# Recognition of a head decoration protein by an antibody Fv

The target is a head decoration protein from Caulobacteraceae, or possibly one domain of it.

Target sequence: MSIITGEAEAAYEDFAEDFEDGVLTVPGEATSDGQGGWVPGAPVTHDCKALVTDYSDYRRISLGIPATDRQVLVLGGSLPAGVIPAKGHKITAPDPSNGGAMRTFDVIAKTGDPASALYKLQAS

Starting Fv: VH: EVQLVESGPALVKPTQTLTLTCSFSGFSLDIDDLALSWIRQPPGKALEWLALIDVIDDLTYITYSSSLKTRLTISKDTSKSQVVLTMTNMDPVDTATYYCARTKDEPIEVSDGFDLWGRGTLVTVSS VL: QPVLTQPPSASGTPGQRVTISCSGSSSNIGAYYVSWYQQVPGTAPKLLIYGNNKRASGVPDRFSGSKSATSASLAISGLQSEDEADYYCAAADSSLPNPFVFGGGTKLTVL

Modelled complex:
């Protein structure tokens, strides 16, 4: 994986070594059941580099972010082209507040660089 | 060089509206994921936070002190690298040094502190 | 009355350790990170401590911060004459609400 060689990671290259192996899970598209109905598709997973961190308190107060939500950072270059985290996705990464145990979060919202250098996910 | 500089009138009469400008250089508010605040300090007294302008993904978010929000307006002019605060209905108790200060959001380490301050501008409210 | 309460003054002699307290409530220090500022008279405040206990860039390791329950403390070890200043704590507050509230300040005198 070449997370530090992508143009999108240039602004964060000093921090790239702190990122951990994570998984972005995208809901599957609905598919035909062959009978005129639809079934939910299987989720699709993508390996990525992620870091579970926190929100500044001024943003929690100003934006109404619940105390239980975390900020999860994802290096854009660690995802396949065209794969963009979004509300309704899940992000799985080591949680430093629980000894590094893998935790799966629901993606509530996304902010970050439109050029996909770094995604900042509100995760619950 | 990264800096903040406050400008505005040194003297304001009671009931007038105060307009203060914070000129910043060495960073961009819309690109660097950071926020600017106005903070004041009456002579010999404590610091008081007034207002915050925060830019996230080209969207502007504004928060005012709960006690002063009806008197305050903050706006930005990105093309001039300026943030402007107005405060209506000035009173002698509003005499203070007014500071512009920056809070920077770090990717790895969350910052809740004002890491950069202007030198401040004294505003006296007197007849 | 400030939301965060600090002693109005503190003093020490060079080489001593001095602590400055900051007392709050469950709606501020009890829930949110504390930061500390040094203000030399006639100058703007300067960030010393953020995230309860992390030193800002360029701050000597003789400055340290801690937090327990709804109170925070700034400790200055090896006190020096240039440490004579006003010191302020700050935190967010959910009851006002305000993203920042400051303590009343402590004037530190180095004897």
């Amino acid at each position: 994986m070449s997370i530090i060689t992508g143009e999108a990671e240039a602004a964060y290259e000093d921090f790239a070594e702190d990122f951990e192996d994570g998984v972005l899970t995208v809901p599957g598209e609905a598919t035909s059941d062959g009978q005129g109905g639809w079934v939910p598709g299987a989720p699709v997973t993508h390996d990525c580099k992620a870091l579970v961190t926190d929100y500044s308190d001024y943003r929690r107060i100003s934006l109404g972010i619940p105390a239980t939500d975390r900020q999860v950072l994802v290096l854009g270059g660690s995802l396949p082209a065209g794969v963009i985290p979004a509300k309704g996705h899940k992000i799985t990464a080591p949680d430093p507040s629980n000894g590094g145990a893998m935790r799966t979060f629901d993606v509530i919202a996304k902010t970050g660089d439109p050029a996909s250098a770094l995604y900042k996910l509100q995760a619950s | 060089e990264v800096q903040l500089v406050e400008s505005g009138p040194a003297l304001v009469k009671p009931t007038q509206t105060l307009t203060l400008t914070c000129s910043f250089s060495g960073f961009s508010l819309d690109i660097d994921d950071l926020a600017l605040s106005w903070i004041r300090q009456p002579p010999g007294k404590a610091l008081e936070w007034l207002a915050l302008i925060d830019v996230i993904d080209d969207l502007t978010y504004i928060t005012y002190s709960s006690s002063l929000k009806t008197r305050l307006t903050i706006s930005k002019d990105t093309s001039k690298s300026q943030v402007v605060l107005t405060m209506t209905n000035m009173d002698p108790v509003d005499t203070a040094t007014y500071y512009c200060a920056r809070t920077k959001d770090e990717p790895i380490e969350v910052s809740d502190g004002f890491d950069l301050w202007g030198r401040g501008t004294l505003v006296t409210v007197s007849s | 009355q400030p939301v965060l309460t600090q002693p109005p003054s503190a003093s020490g002699t060079p080489g001593q350790r001095v602590t400055i307290s900051c007392s709050g409530s469950s709606s501020n220090i009890g829930a949110y990170y504390v930061s500390w500022y040094q203000q030399v008279p006639g100058t703007a405040p300067k960030l010393l401590i953020y995230g309860n206990n992390k030193r800002a860039s360029g701050v000597p390791d003789r400055f340290s911060g801690s937090k327990s329950a709804t109170s925070a403390s700034l400790a200055i070890s090896g006190l020096q004459s240039e440490d004579e200043a006003d010191y302020y704590c700050a935190a967010a507050d959910s009851s006002l609400p305000n993203p920042f509230v400051f303590g009343g300040g402590t004037k530190l005198t180095v004897l």

The site centres on Leu51 through Leu63, where a strand leads through a loop into a helix. This stretch mixes acidic Asp54 and Asp57 with aromatic Tyr58, basic Arg59 and nonpolar Ile61. Phe15, Asp18, Thr111, Gly112 and Lys120 contribute from elsewhere in the chain.

Binder residues carry the prefix H: for the heavy chain or L: for the light chain, and target residues have none. Numbering is sequential along each chain. All structures and outcomes here come from computational prediction, and real binding may differ.

## L:Tyr32 to Trp

Changing L:Tyr32 to Trp leaves predicted binding about the same. Either ring at this CDR-L1 position rests against Asp57 and Ile61. The larger indole also reaches Arg60, to no evident benefit, and the starting design is retained.

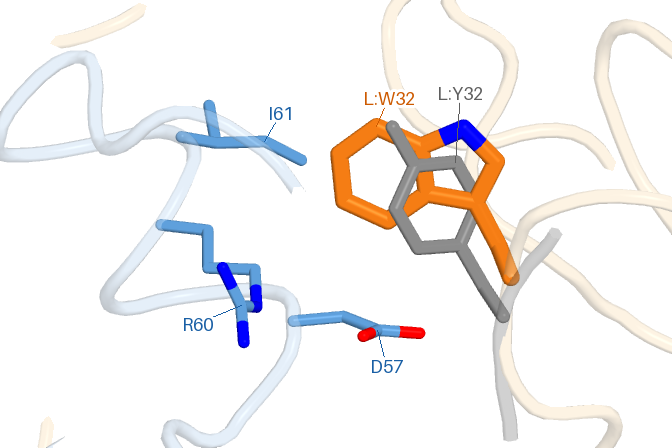
L:Tyr32 to Trp, with the old side chain in gray, the new one in orange, and target residues Asp57, Arg60 and Ile61 in blue. Dashes in these pictures mark polar contacts in a single prediction; the description keeps to bonds found in a majority of the models.

## H:Asp112 to Tyr, L:Tyr33 to Ser and L:Asn98 to Glu

This triple mutant is expected to bind much like the start and is set aside. H:Tyr112 removes a negative charge near Asp57 but gives up the aspartate's contacts with Ser56 and Asp57. L:Ser33 adds a side-chain hydrogen bond to Asp57, while L:Glu98 remains peripheral. Gains and losses may cancel.

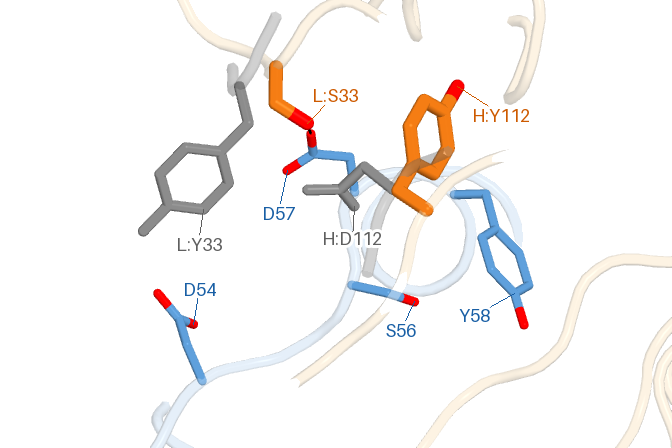
H:Asp112 to Tyr and L:Tyr33 to Ser, shown with Asp54, Ser56, Asp57 and Tyr58.

## L:Tyr33 to Arg

With L:Tyr33 changed to Arg, the Fv is predicted to bind better. Tyrosine engages Asp57 only through its own backbone. Arginine preserves that hydrogen bond, forms salt bridges with Asp54 and Asp57, and bonds to the backbone of Tyr55. A side chain able to engage this acidic patch plausibly suits it better than the ring does. This mutant becomes the best design so far.

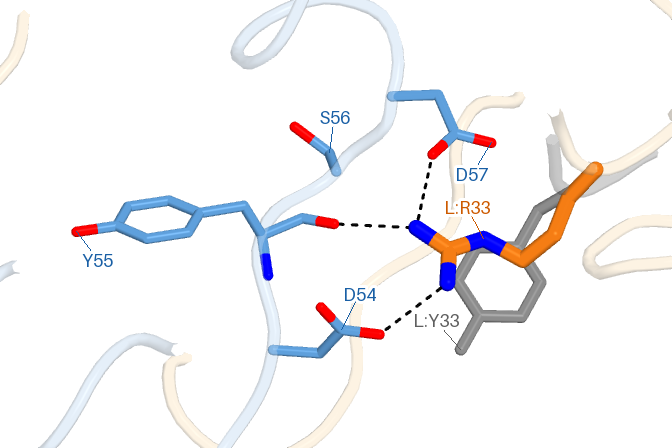
L:Tyr33 to Arg beside Asp54, Tyr55, Ser56 and Asp57.

## H:Ile56 to Val

Shortening H:Ile56 to Val makes no appreciable difference to predicted binding. Both side chains lie against Arg59 from CDR-H2, so the extra methyl group appears dispensable. Isoleucine stays.

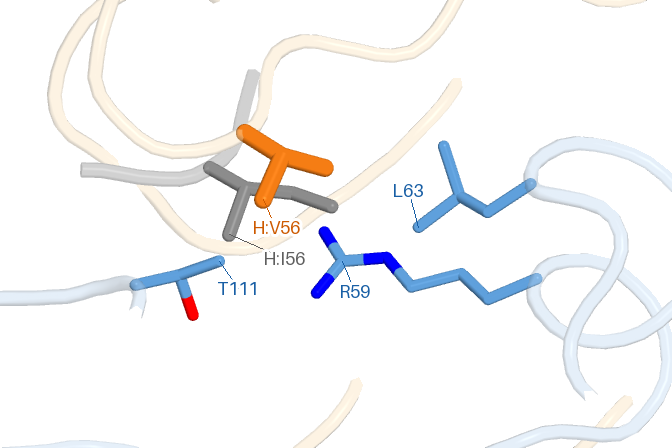
H:Ile56 to Val, shown with Arg59, Leu63 and Thr111.

## H:Val110 to Gly

Predicted binding holds level when H:Val110 becomes Gly. In CDR-H3, valine's packing against Tyr55 and Ser56 gives way to main-chain hydrogen bonds with Ser56, and the backbone of H:Ile108 pairs with that of Asp54. Losses elsewhere, including the salt bridge from H:Asp33 to Lys120, may offset this. The mutant is not adopted.

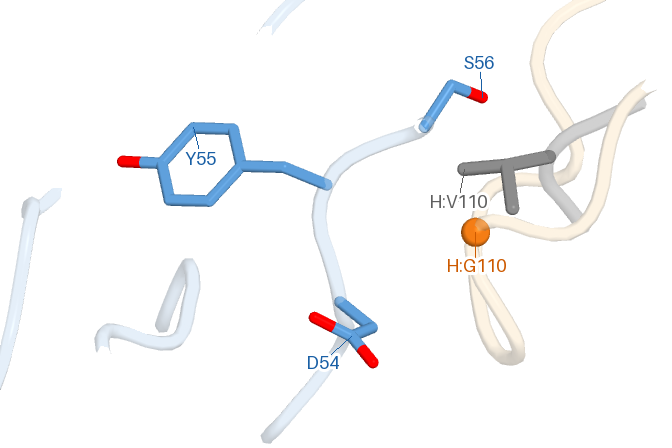
H:Val110 to Gly beside Asp54, Tyr55 and Ser56.

## H:Ile108 to Arg, H:Val110 to Gly and L:Pro97 to Gly

Together these substitutions are predicted to match the best design so far, which stands. H:Arg108 exchanges nonpolar contact with Phe15 and Leu51 for a salt bridge to Asp18. H:Gly110 again bonds to the Ser56 backbone, and L:Gly97, like the proline, only grazes Ile61. The new polar contacts may roughly repay the lost packing.

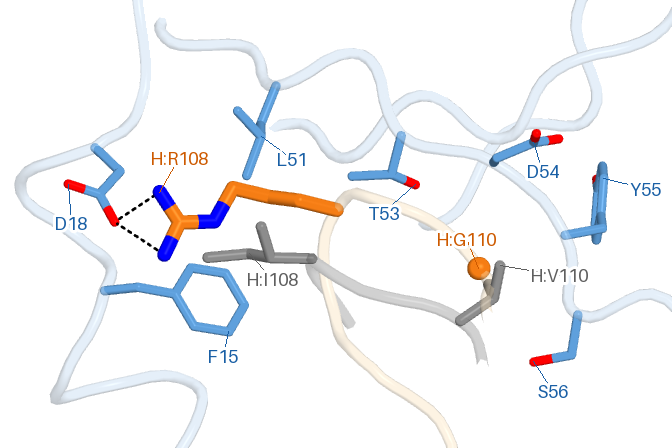
H:Ile108 to Arg and H:Val110 to Gly, with target residues including Phe15, Asp18, Leu51 and Ser56.

## H:Ile31 to Asn

Replacing H:Ile31 with Asn leaves expected binding essentially unchanged, and the substitution is dropped. Neither residue makes lasting contact with the target from this CDR-H1 position. Elsewhere, H:Asp32 gains a backbone hydrogen bond to Arg59 while H:Asp57 lets go of Gly112.

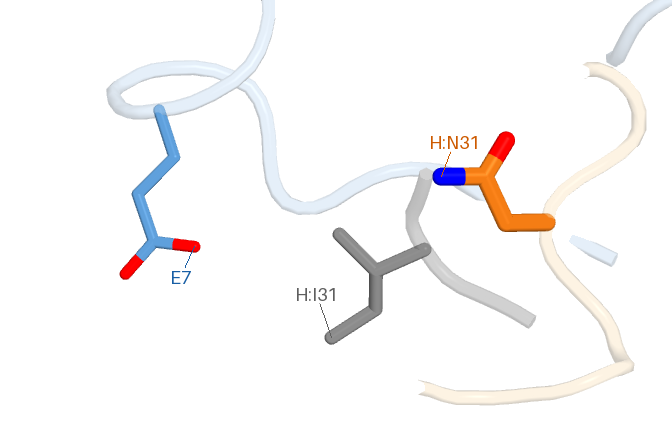
H:Ile31 to Asn, shown with Glu7.

## H:Asp112 to Tyr

On its own, H:Asp112 to Tyr is predicted to be neutral for binding and is not kept. The aspartate hydrogen-bonds to the backbone of Asp57 and Tyr58, but sits close to the like charge of Asp57. Tyrosine finds no stable partner, so relief from repulsion probably comes at the price of useful bonds.

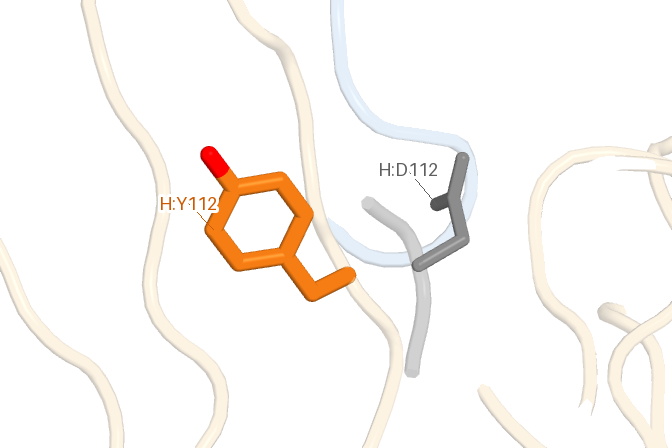
H:Asp112 to Tyr, with the old binder laid onto the new pose and no target residue near enough to draw.

## H:Leu52 to Asn, L:Asp93 to Asn and L:Asn98 to Gly

This combination is expected to be a weaker binder and is discarded. H:Leu52 presses against the Tyr58 ring, which the polar asparagine hardly reaches, and framework residue H:Thr63 loses its hydrogen bond to Ser62. Both CDR-L3 positions have only marginal contact to begin with. Poorer packing around Tyr58 is a likely cause, although the light-chain substitutions could also alter their loop.

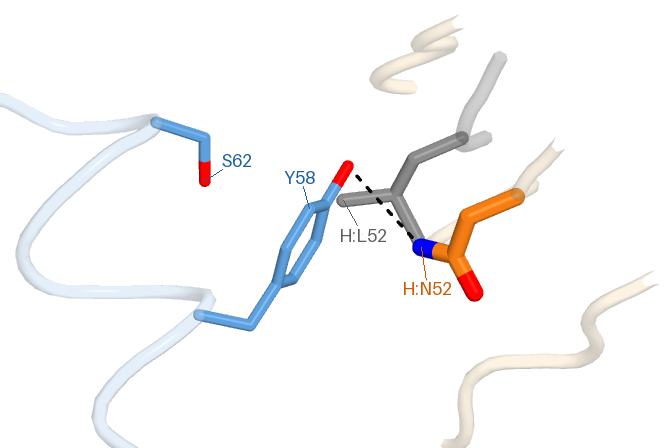
H:Leu52 to Asn, shown with Tyr58 and Ser62.

## H:Thr103 to Arg, H:Asp112 to His and L:Tyr32 to His

Predicted binding is far weaker with these substitutions, and none is kept. H:Arg103 still meets Tyr58, but puts a long, charged side chain where a compact one sat. H:His112 loses the aspartate's contacts, and L:Pro99 parts from Ile61, although L:His32 adds a hydrogen bond to Asp57. Since the contacts of H:Asp112 can be lost without penalty, crowding near Tyr58 is a reasonable suspect, but no substitution is isolated.

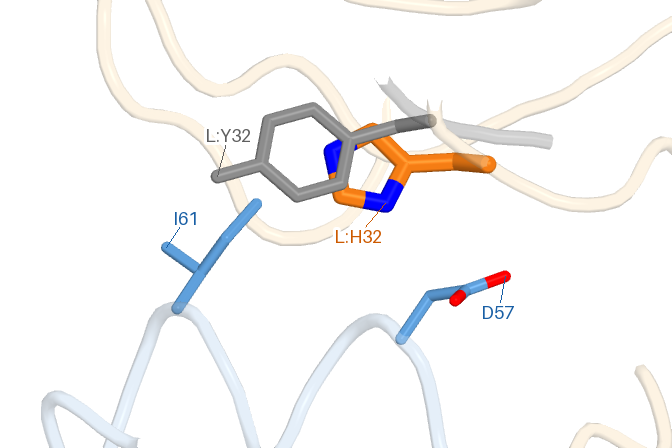
L:Tyr32 to His beside Asp57 and Ile61.

## H:Ile31 to Arg, H:Asp57 to Leu and H:Asp105 to Ile

This mutant is predicted to bind about as well as the best design so far and does not replace it. H:Leu57 trades a hydrogen bond to Gly112 and a salt bridge to Lys120 for packing along Thr111 through Asp113 and against Lys120. H:Ile105 likewise trades hydrogen bonds to Ser56 and Tyr58 for packing against those residues and Arg59. H:Arg31 stays out of contact. Taken together, the nonpolar contacts seem to stand in adequately for the polar ones.

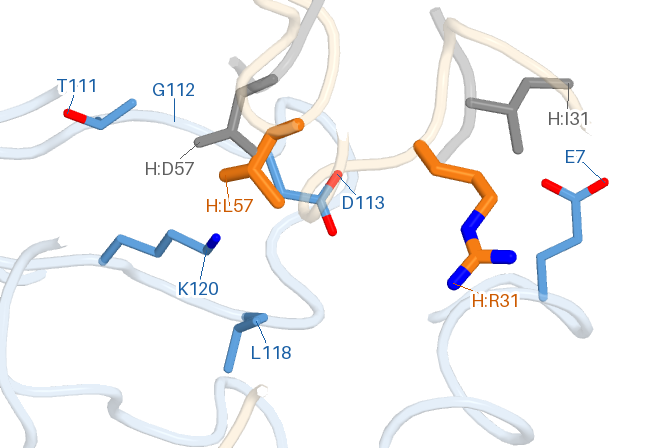
H:Asp57 to Leu and H:Ile31 to Arg, with target residues including Glu7, Thr111, Gly112 and Lys120.

## L:Arg33 to Ser

Exchanging L:Arg33 for Ser has little effect on predicted binding, so arginine remains. The salt bridges disappear, but serine hydrogen-bonds to Asp57 through both side chain and backbone, and the CDR-H3 main chain gains bonds to Thr53 and Ser56. Positive charge therefore seems inessential. What arginine and serine share, and tyrosine lacks, is a side-chain interaction with Asp57.

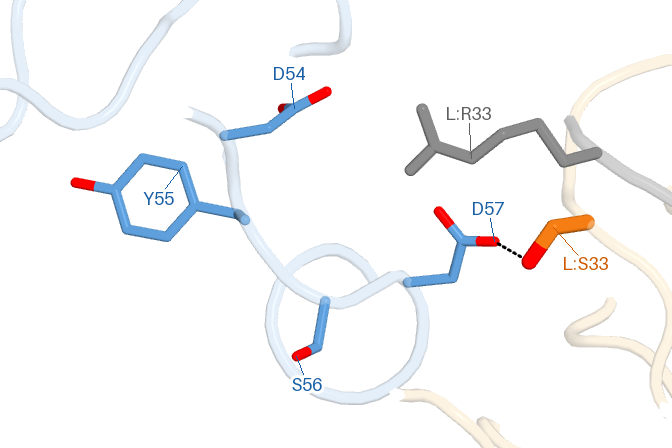
L:Arg33 to Ser beside Asp54, Tyr55, Ser56 and Asp57.

## H:Thr103 to Ser, H:Asp105 to His and L:Asn98 to Leu

The Fv carrying these substitutions is predicted to bind worse and is set aside. Locally it looks well served: H:Ser103 adds a hydrogen bond to Tyr58, H:His105 extends its bonding to Arg59, and L:Leu98 stays at the margin. Further along CDR-H3, however, H:Pro107 leaves Phe15 and H:Ile108 leaves Leu51, while the framework bond to Ser62 also goes. The loop may shift at a cost that outweighs the new bonds.

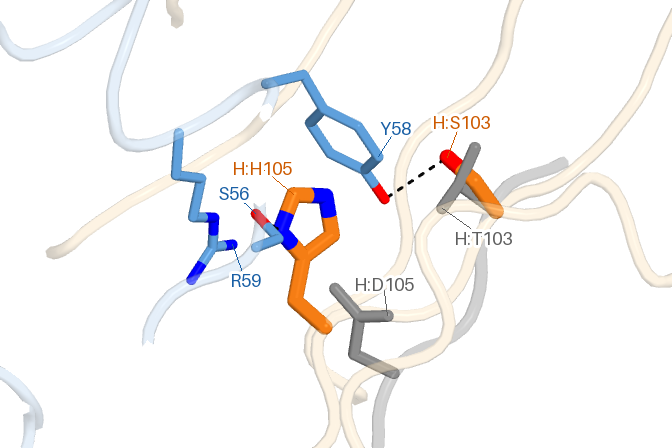
H:Asp105 to His and H:Thr103 to Ser, shown with Ser56, Tyr58 and Arg59.

## H:Asp105 to Ile, H:Val110 to Gly and L:Tyr32 to Phe

This mutant is expected to be a stronger binder, and its substitutions join L:Arg33 in the best design so far. H:Ile105 lays nonpolar surface against Ser56, Tyr58 and Arg59 in place of hydrogen bonds. H:Gly110 only skims the target loop, and L:Phe32 preserves the ring contacts with Asp57 and Ile61. H:Asp112 no longer sits near the charge of Asp57 or bonds to its backbone, and H:Asp32 takes over the Lys120 salt bridge from H:Asp33.

Neither heavy-chain substitution brings a gain in earlier mutants, and phenylalanine is not tested alone. The benefit may arise from their combination, perhaps because glycine lets the loop settle around the isoleucine.

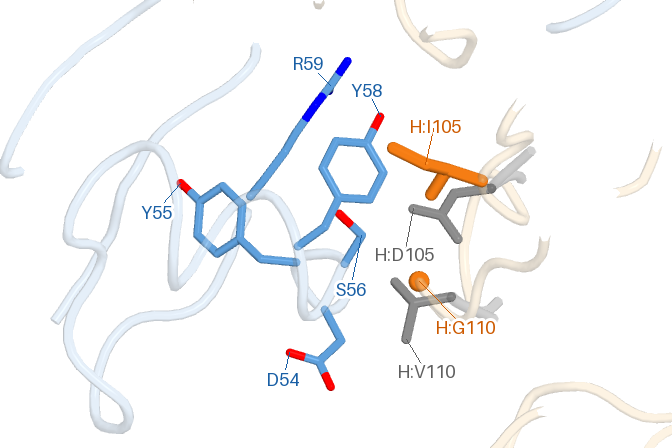
H:Asp105 to Ile and H:Val110 to Gly, shown with Asp54, Tyr55, Ser56, Tyr58 and Arg59.

## H:Asp54 to Asn, H:Ile108 to Val and H:Gly110 to Gln

These substitutions make predicted binding much weaker and are rejected. Neutral H:Asn54 loses the salt bridge to Arg59 and most contact with Tyr58. H:Val108 lies along Asp54 through Ser56, abandoning Phe15, Asp18, Leu51 and the backbone pairing with Asp54. H:Gln110 finds no steady partner, and H:Asp32 releases Arg59 and Lys120. Disruption across all the heavy-chain CDRs probably explains the size of the loss, though each substitution's share is unknown.

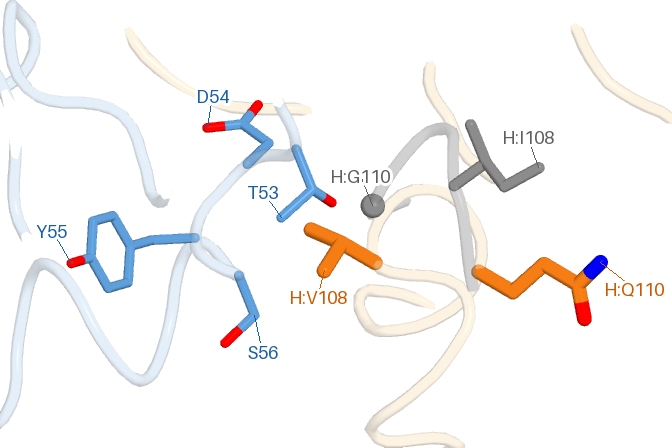
H:Ile108 to Val and H:Gly110 to Gln near Thr53 through Ser56, with the old binder laid onto the new pose.

## H:Ile105 to Asp, L:Phe32 to His and L:Arg33 to Tyr

With this set the Fv is predicted to bind worse, so the best design so far stands. H:Asp105 touches only Tyr58, and L:His32 gains a hydrogen bond to Asp57 but loses Ile61. L:Tyr33 offers a hydrogen bond to Asp54 in place of the salt bridges, while H:Asp112 again approaches the charge of Asp57. Reduced packing and a poorer charge match may both contribute.

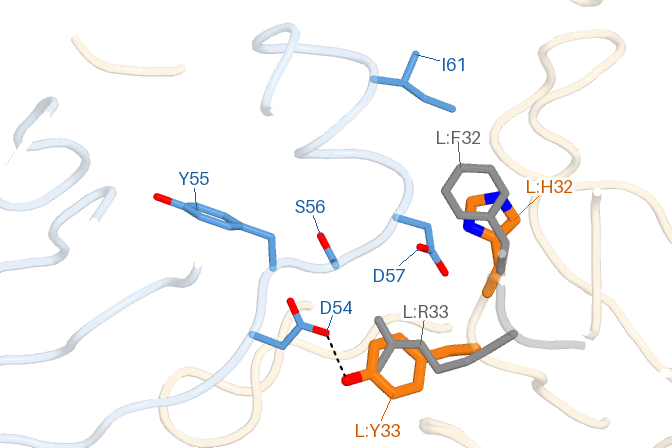
L:Arg33 to Tyr and L:Phe32 to His, shown with Asp54 through Asp57 and Ile61.

## H:Pro107 to Ile

Substituting Ile for H:Pro107 leaves predicted binding comparable, and proline is retained. Isoleucine keeps the contact with Phe15 and adds Ala11 and Tyr12, but covering more of this surface brings no evident reward.

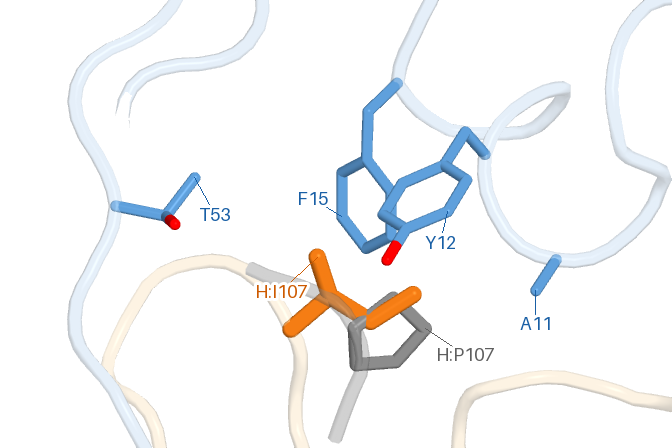
H:Pro107 to Ile, shown with Ala11, Tyr12, Phe15 and Thr53.

## The resulting design

The best design overall carries H:Asp105 to Ile, H:Val110 to Gly, L:Tyr32 to Phe and L:Tyr33 to Arg. It is predicted to bind better than the start, with moderate confidence in the modelled interface.

Final Fv: VH: EVQLVESGPALVKPTQTLTLTCSFSGFSLDIDDLALSWIRQPPGKALEWLALIDVIDDLTYITYSSSLKTRLTISKDTSKSQVVLTMTNMDPVDTATYYCARTKIEPIEGSDGFDLWGRGTLVTVSS VL: QPVLTQPPSASGTPGQRVTISCSGSSSNIGAFRVSWYQQVPGTAPKLLIYGNNKRASGVPDRFSGSKSATSASLAISGLQSEDEADYYCAAADSSLPNPFVFGGGTKLTVL

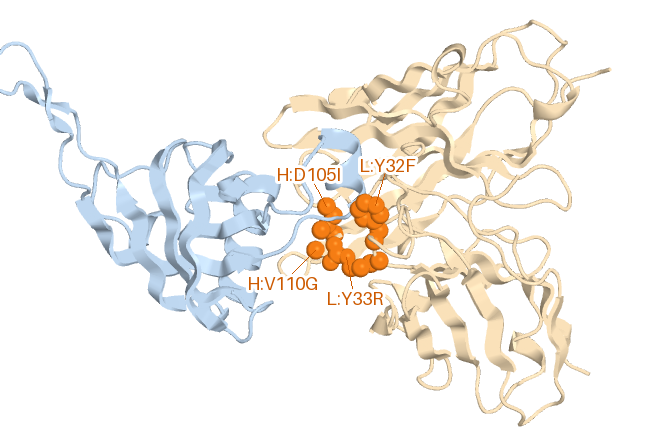
The final complex, with the target in pale blue, the binder in pale orange and side chains that differ from the start as orange spheres.

## What this target wants from a binder

The predictions favor a compact, largely nonpolar surround for Tyr58, supplied by H:Ala35, H:Leu52, H:Thr103, H:Ile105, L:Pro99 and L:Phe100. Nearby, acidic H:Asp54 meets Arg59, and H:Ile108 reaches Phe15 and Leu51. H:Ile105 and H:Gly110 show an advantage only together with L:Phe32.

At the acidic patch, they favor a side chain at L:33 that bonds to Asp57. Arginine gives the only gain traced to a single substitution, though serine can replace it with little change. At L:32, tyrosine, tryptophan and phenylalanine all cover Asp57 and Ile61, whereas histidine appears only in mutants with weaker predicted binding.

The warnings come from combined substitutions and are less certain. The predictions argue against a polar residue at H:52, a bulky charged one at H:103, loss of the acid at H:54, and changes that pull CDR-H3 away from Phe15 and Leu51 without a compensating partner such as Asp18. Extra contact at the rim does not by itself strengthen predicted binding.